# Fitting a minibinder to an ABM domain-containing protein

The site on this bacterial ABM domain-containing protein poses a mixed chemical problem. Aromatic and aliphatic side chains lie among histidines, charged residues and polar strand residues, so a binder has to cover greasy surface without leaving buried polar groups short of partners.

Target sequence: MPYIAMNNFQVSADQAEQFEERWRKRRSFLQDVPEFEHFQLLRGDEQEGIVHYVSHSTWASKDAFIDWTHSDSFVQAHRGDPIPKGMLQGHPQLECFDVVHIAD

Starting minibinder, 94 residues: SREEEKVRIFRKAKRYSPELAIFLVGLWPGYIEEEEVEELLREYLSEEAAEEFRRLVEEGDLEKILEILMKVFRRMGKDNPEFREYVERGRAFP

Modelled complex:
């Protein structure tokens, strides 16, 4: 079953463009990861100075995602500078799902 | 290079505990704050351990940072809810 991992970020609105730029410049190595399928960075509406972002990834299976989190590629994807102070409100929150139905 | 050192340290941590390795990866982007680790070290080890951690971070000594993290992990255990919450933050990479 395909598997989706979503990381939820609450980003200060005055740093939202900088947050998006970090993702655009990022070298992820995901193209080489076995059974990785798709990635999207999603932006919600601004509410009270905070923009909700979701990093949305699709995997061929749950095992493919878990294996990736145990791999060298996982570490190599994220060796840039630390997140600037104040950019995130709180910490990222992960949600994961099996894909149980796909419509035409 | 620093990237190669991080991979080597990740592999070393993973041989000890996959969860500890993911915890470590959560530290590098700041999903787990250094100050939060200092508080954890005070709670489970000592003030001296927290001070040593701060010095090791300033020095960039990844080997010794891992050693002190292994000590706190042994005290907390892999099933500790607080430890598991930090591990989840480490999984926040795409």
């Amino acid at each position: 079953m395909p598997y989706i991992a979503m990381n939820n970020f609450q980003v200060s609105a005055d740093q939202a463009e900088q947050f998006e730029e970090r993702w655009r410049k990022r070298r992820s190595f995901l193209q080489d990861v076995p059974e990785f399928e798709h990635f999207q960075l999603l932006r919600g509406d601004e509410q009270e100075g905070i923009v909700h972002y979701v990093s949305h990834s699709t995997w061929a299976s749950k095992d493919a995602f878990i294996d990736w989190t145990h791999s060298d590629s996982f570490v190599q994807a994220h060796r840039g500078d630390p997140i600037p102070k104040g950019m995130l409100q709180g910490h990222p929150q992960l949600e994961c799902f099996d894909v149980v139905h796909i419509a035409d | 290079s620093r990237e190669e050192e991080k991979v080597r340290i990740f592999r070393k941590a993973k041989r000890y505990s996959p969860e500890l390795a993911i915890f470590l990866v959560g530290l590098w982007p700041g999903y787990i704050e250094e100050e939060e680790v200092e508080e954890l070290l005070r709670e489970y080890l000592s003030e001296e351990a927290a001070e040593e951690f701060r010095r090791l971070v300033e020095e960039g000594d990844l080997e010794k940072i891992l050693e002190i993290l292994m000590k706190v992990f042994r005290r907390m255990g892999k099933d500790n809810p607080e430890f598991r919450e930090y591990v989840e933050r480490g999984r926040a990479f795409p």

All structures and binding changes here come from a computational model assessing predicted interfaces, not from measurement. Each step mutates the incumbent, meaning the best binder so far.

## Helix 6 and helix 1

Step 1, E88R in helix 6, leaves predicted affinity about the same. The glutamate only grazes target L94, whereas arginine hydrogen bonds to that residue's backbone. The added bond brings no clear benefit, and the starting design stays.

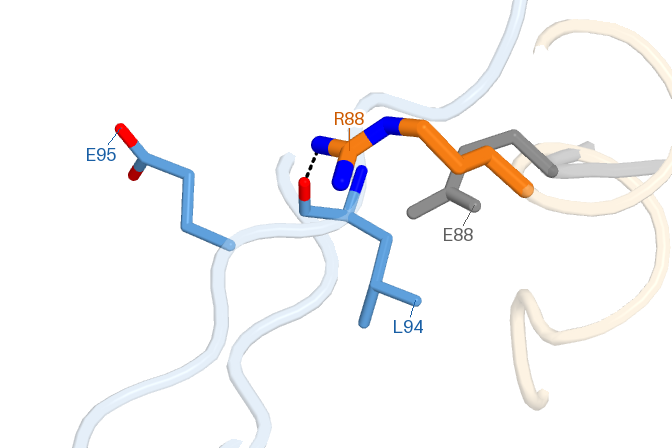
E88R beside target L94 and E95, with the old side chain gray, the new one orange and target residues blue. The close-ups each come from a single predicted structure, whose polar contacts are dashed; the description keeps to bonds found in a majority of the models.

Step 2 makes E3N in helix 1, and predicted affinity again holds level, so the mutation is dropped. Asparagine still rests against target R79 but gives up the glutamate's salt bridge, which suggests that this charge pair contributes little.

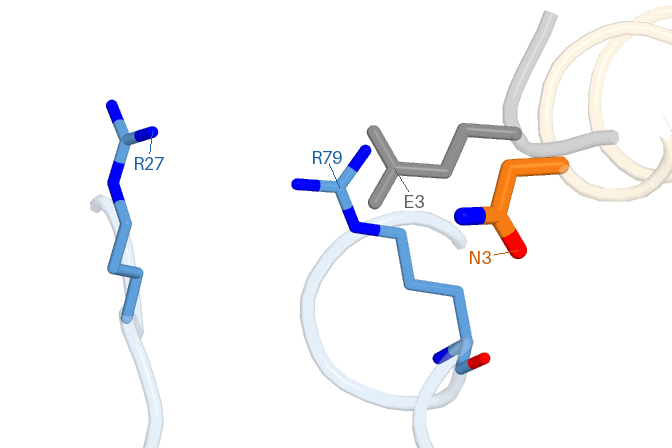
E3N with target R27 and R79.

## The C-terminal loop and its neighboring helix

In step 3, F93V+P94V in the binder's terminal loop makes no appreciable difference to predicted affinity. Position 93 keeps target H78 and adds W68, while its backbone hydrogen bond to target N7 passes to position 94. That residue also bonds to target S55 and trades W23, R26 and H78 for W68. Gains and losses may cancel, and the pair is not kept.

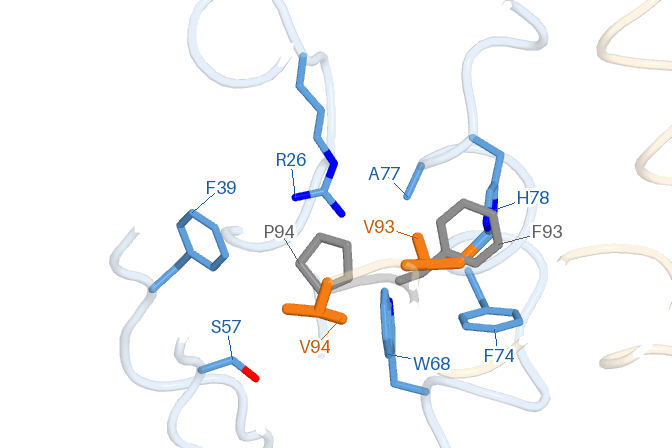
F93V+P94V among target R26, F39, W68 and H78.

With R91L in the same loop, step 4 increases predicted affinity. Arginine merely skims a largely nonpolar patch, while leucine settles against target T69 and L94 and hydrogen bonds through its backbone to target N7. A hydrophobic side chain probably suits this patch better than a long, charged one. R91L is carried forward.

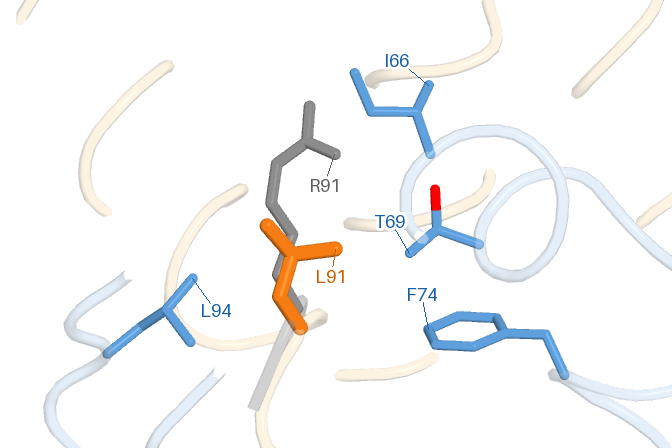
R91L with target I66, T69, F74 and L94.

Step 5 combines R89Q+P94Y, and predicted affinity decreases. The helix 6 glutamine adds a hydrogen bond to target H91. The terminal tyrosine meets target L30, F39, W68 and A77, and the backbone bond at that position moves from target R26 to N7. These contacts do not explain the decline, and both mutations are discarded.

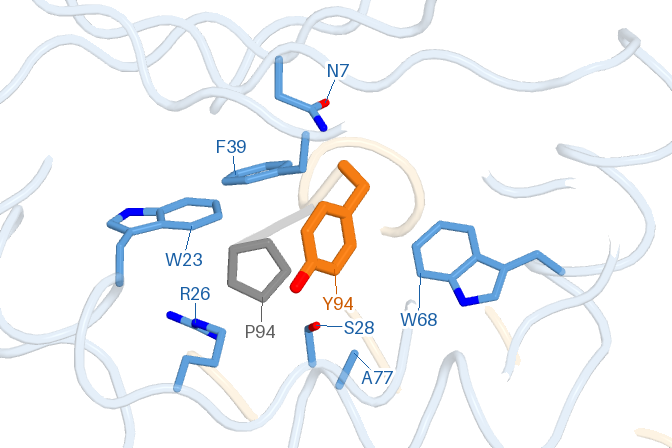
P94Y near target N7, R26, F39 and W68, with the old binder superimposed on the new pose.

Step 6 tries R89Y, which increases predicted affinity and joins the incumbent. Arginine already lies against target H91, but tyrosine also hydrogen bonds to it, as does binder E36. Elsewhere, binder F10 reaches target S71 and binder I22 reaches target F74. Since glutamine also bonded to H91, the advantage may lie in the aromatic ring or these wider adjustments, though P94Y clouds that comparison.

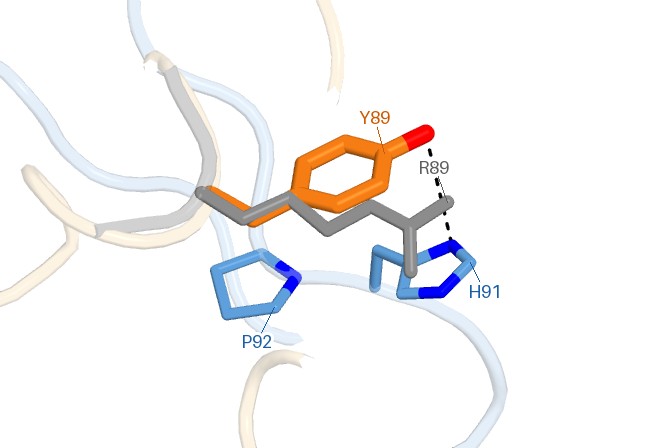
R89Y beside target H91 and P92.

## Aromatic contacts and the binder's loops

Step 7, F10N+Y89M, decreases predicted affinity sharply and is rejected. In the incumbent, F10 on helix 1 nestles among target H70, S71, F74 and V75, while Y89 holds target H91. The variant cannot be placed reliably, so its contacts are unknown. Replacing a well-packed ring with a small polar amide is a plausible cause, but the step does not isolate it.

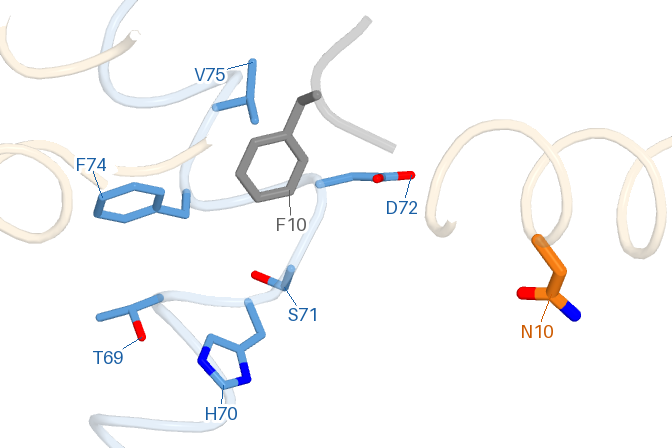
F10N near target H70, S71, F74 and V75, with the variant superimposed on the earlier design's pose.

For P94V alone, in step 8, predicted affinity is essentially unchanged. Proline touches target L30, F39 and W68, whereas valine lies against target W23 and makes a backbone hydrogen bond to R26. The binder's tip seems to have more than one comparable resting place. Proline stays.

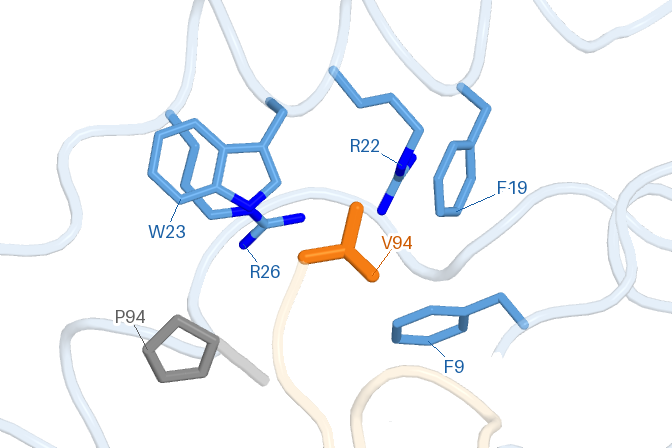
P94V near target R22, W23 and R26, with the old binder superimposed on the new pose.

Step 9 introduces Y31F in the loop after helix 2, with no real shift in predicted affinity. Either ring sits against target F9, I83, L88 and P92, so the hydroxyl appears dispensable in this hydrophobic cluster. The incumbent keeps its tyrosine.

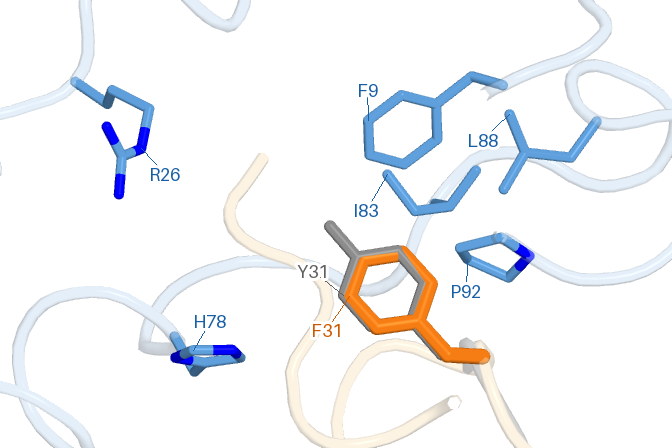
Y31F among target F9, I83, L88 and P92.

Step 10 pairs P29A+F93V, and predicted affinity increases. In helix 2, alanine preserves proline's backbone-to-backbone hydrogen bond with target I83. At binder position 93, phenylalanine lay against target W23, R26, A77 and H78, but valine turns to F39 and W68 and bonds through its backbone to S55.

The smaller, branched side chain may fit better among those aromatics, although binder L91 loses its bond to target N7. F93V gave no gain alongside P94V in an earlier background, and neither mutation is tested alone, so the credit belongs to the pair. Both are carried forward.

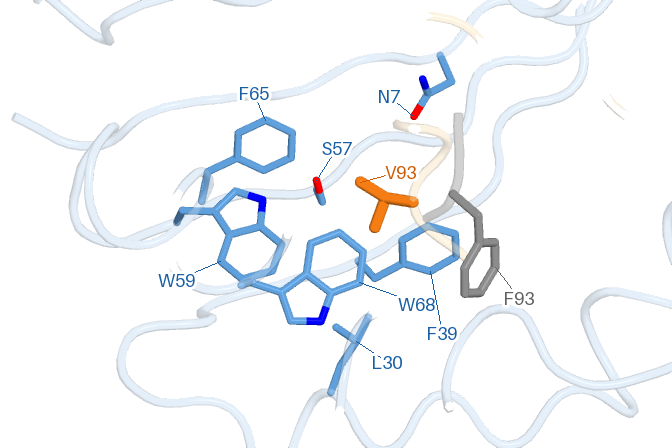
F93V with target N7, F39, S57, W59 and W68.

Step 11 repeats Y31F on the new incumbent, and predicted affinity stays about where it was. Contacts with target F9, I83, L88 and P92 persist, again suggesting that the ring does the work. Tyrosine is retained.

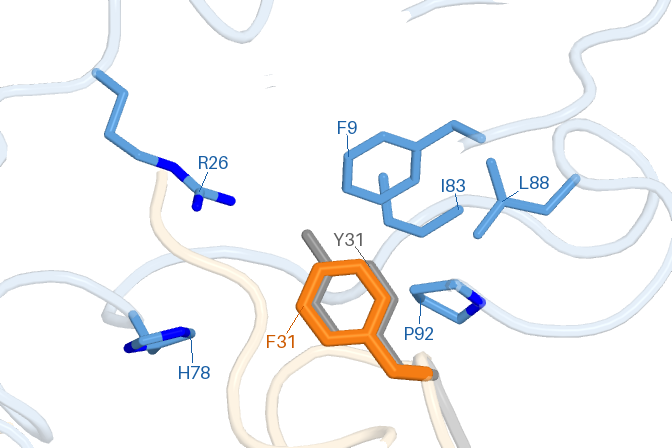
Y31F with target F9, H78, I83, L88 and P92.

## The helical faces

In step 12, G90M in helix 6 decreases predicted affinity. Glycine has only glancing contact with target F74 and H78, while methionine reaches target P92. Just downstream, binder A92 loses its contact with target N7 and its backbone bond to H78, and binder V93 leaves target F39. The added bulk may displace the terminal loop, and glycine remains.

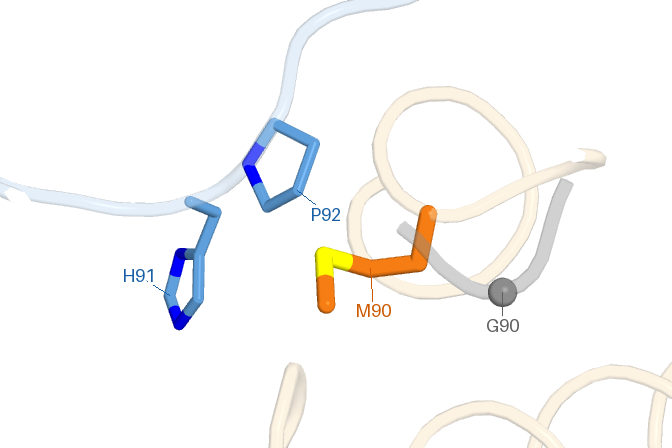
G90M beside target H91 and P92.

Step 13 makes K14T+Y89M, and the result is a decrease in predicted affinity. The helix 1 lysine lies along target H70 and hydrogen bonds to its backbone, but the shorter threonine hardly reaches it. Methionine keeps contact with target H91 without tyrosine's hydrogen bond. Either loss could matter, and neither mutation is kept. The steeper fall when Y89M accompanied F10N hints that binder F10 is especially important, though the backgrounds differ.

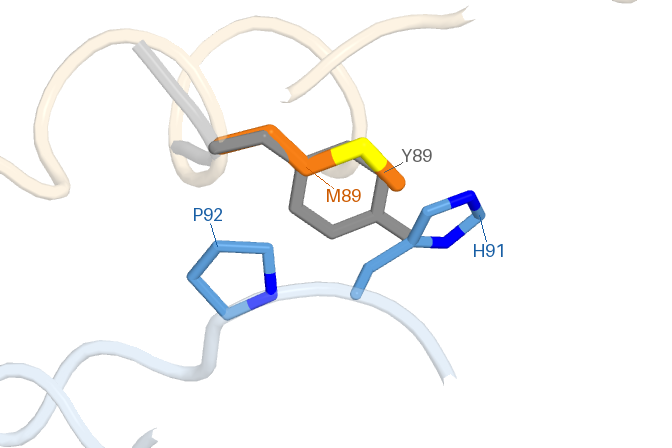
Y89M with target H91 and P92.

V25A in helix 2, step 14, also decreases predicted affinity and is set aside. Alanine still touches target F74 and H78, but offers less nonpolar surface. Binder K6 gains a hold on target R79, while binder V7, F10 and V93 lose interactions with target D72, H70 and S55, respectively. Valine's bulk may help seat the binder as a whole.

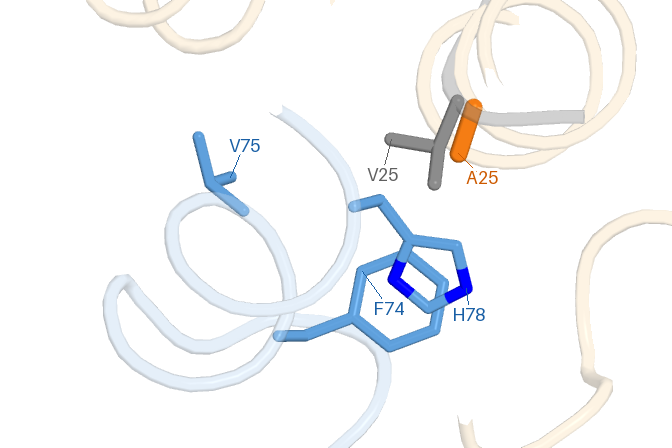
V25A against target F74, V75 and H78.

## The chain ends and the central loop

Step 15 brings E3K+L91I, increasing predicted affinity. Lysine stays against target R79 but cannot form the glutamate's salt bridge, while nearby binder K6 gains a hydrogen bond to that arginine's backbone. Isoleucine keeps target L94, exchanges T69 for F65 and restores the backbone bond to target N7. Its branching may suit the hydrophobic patch, but its effect cannot be separated from that of E3K. Both enter the incumbent.

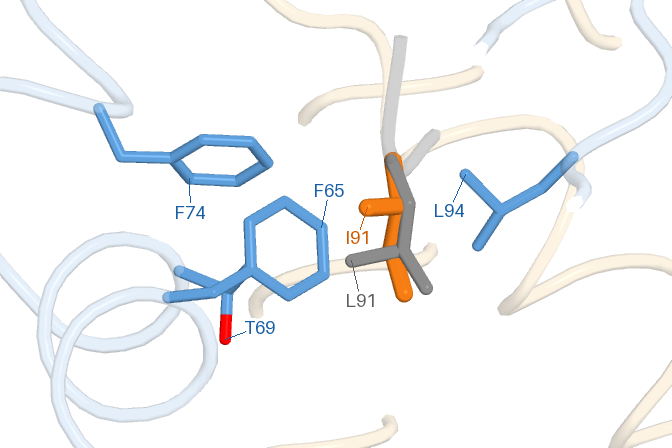
L91I among target F65, T69, F74 and L94.

Under Y31V+P94L, in step 16, predicted affinity decreases. Valine retains only target P92 from the cluster that tyrosine covered, losing F9, I83 and L88. At the binder's tip, leucine meets target W23 in place of proline's R26, S28, L30, W68 and A77. Reduced packing at either site could be responsible, and the incumbent stands.

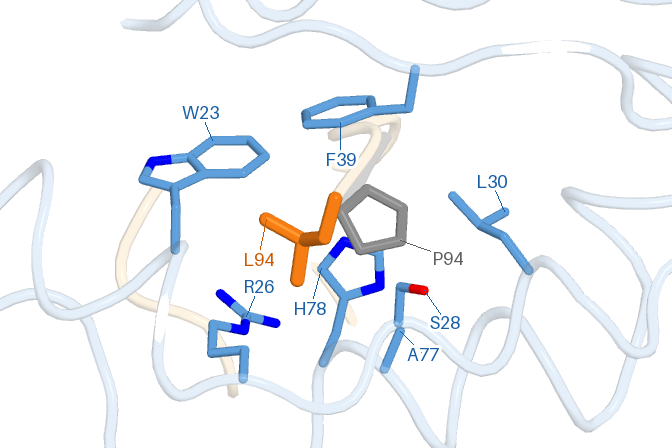
P94L with target W23, R26, S28, L30 and A77.

Step 17 tests E4K+I91S, which decreases predicted affinity and is not adopted. Position 4 in helix 1 scarcely reaches target R79 with either charge. Serine makes no consistent target contact, giving up isoleucine's packing with F65 and L94 and its backbone bond to N7, and the neighboring loop residues rearrange. Loss of that hydrophobic anchor is the likelier cause, although E4K may contribute.

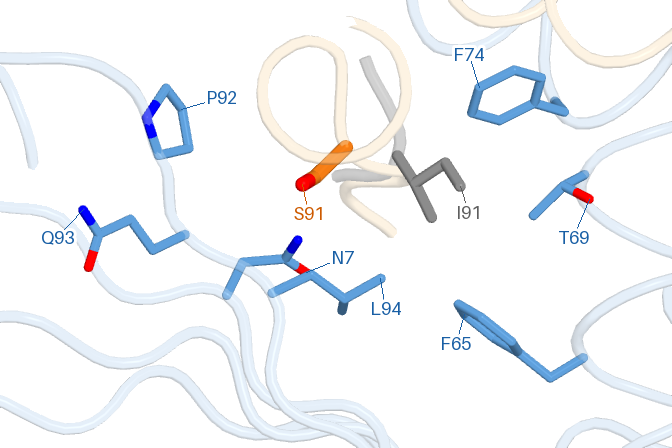
I91S near target N7, F65, T69 and L94.

## The whole interface

The best design is the incumbent from step 15, carrying E3K+P29A+R89Y+R91I+F93V relative to the start. Its predicted affinity is far higher than the starting design's, and its interface is modelled with confidence.

Final sequence: SRKEEKVRIFRKAKRYSPELAIFLVGLWAGYIEEEEVEELLREYLSEEAAEEFRRLVEEGDLEKILEILMKVFRRMGKDNPEFREYVEYGIAVP

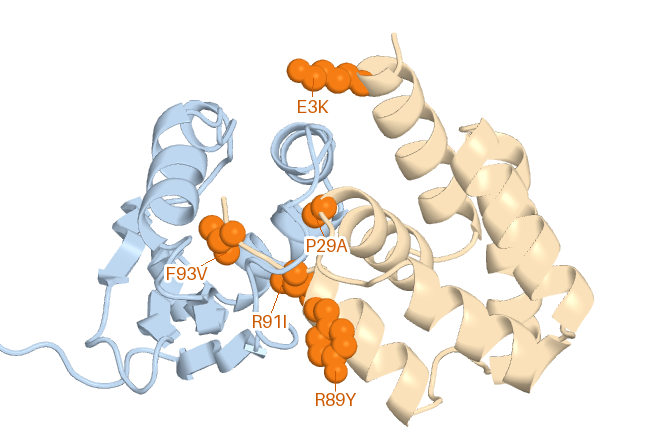
The final complex, with the target pale blue, the binder pale orange and side chains that differ from the start as orange spheres.

The predictions favor a terminal loop that combines aliphatic side chains with backbone hydrogen bonds to target N7 and H78. Binder position 91 does well as leucine or isoleucine beside target L94, and V93, introduced with A29, fits against target F39, W59 and W68. They also favor rings at three binder positions: F10 against target F74 and V75, tyrosine or phenylalanine at 31 against target F9, I83 and L88, and Y89 against target H91. Binder V25 is worth keeping over target F74, as is probably K14 at target H70.

The computed results argue against methionine at binder position 90 and alanine at 25. Less firmly, because paired mutations supply much of the evidence, they discourage small replacements for the rings at 10 and 31, methionine at 89, and polar or charged residues at 91. A salt bridge from position 3 or an extra hydrogen bond from position 88 appears to matter less than well-fitted nonpolar packing.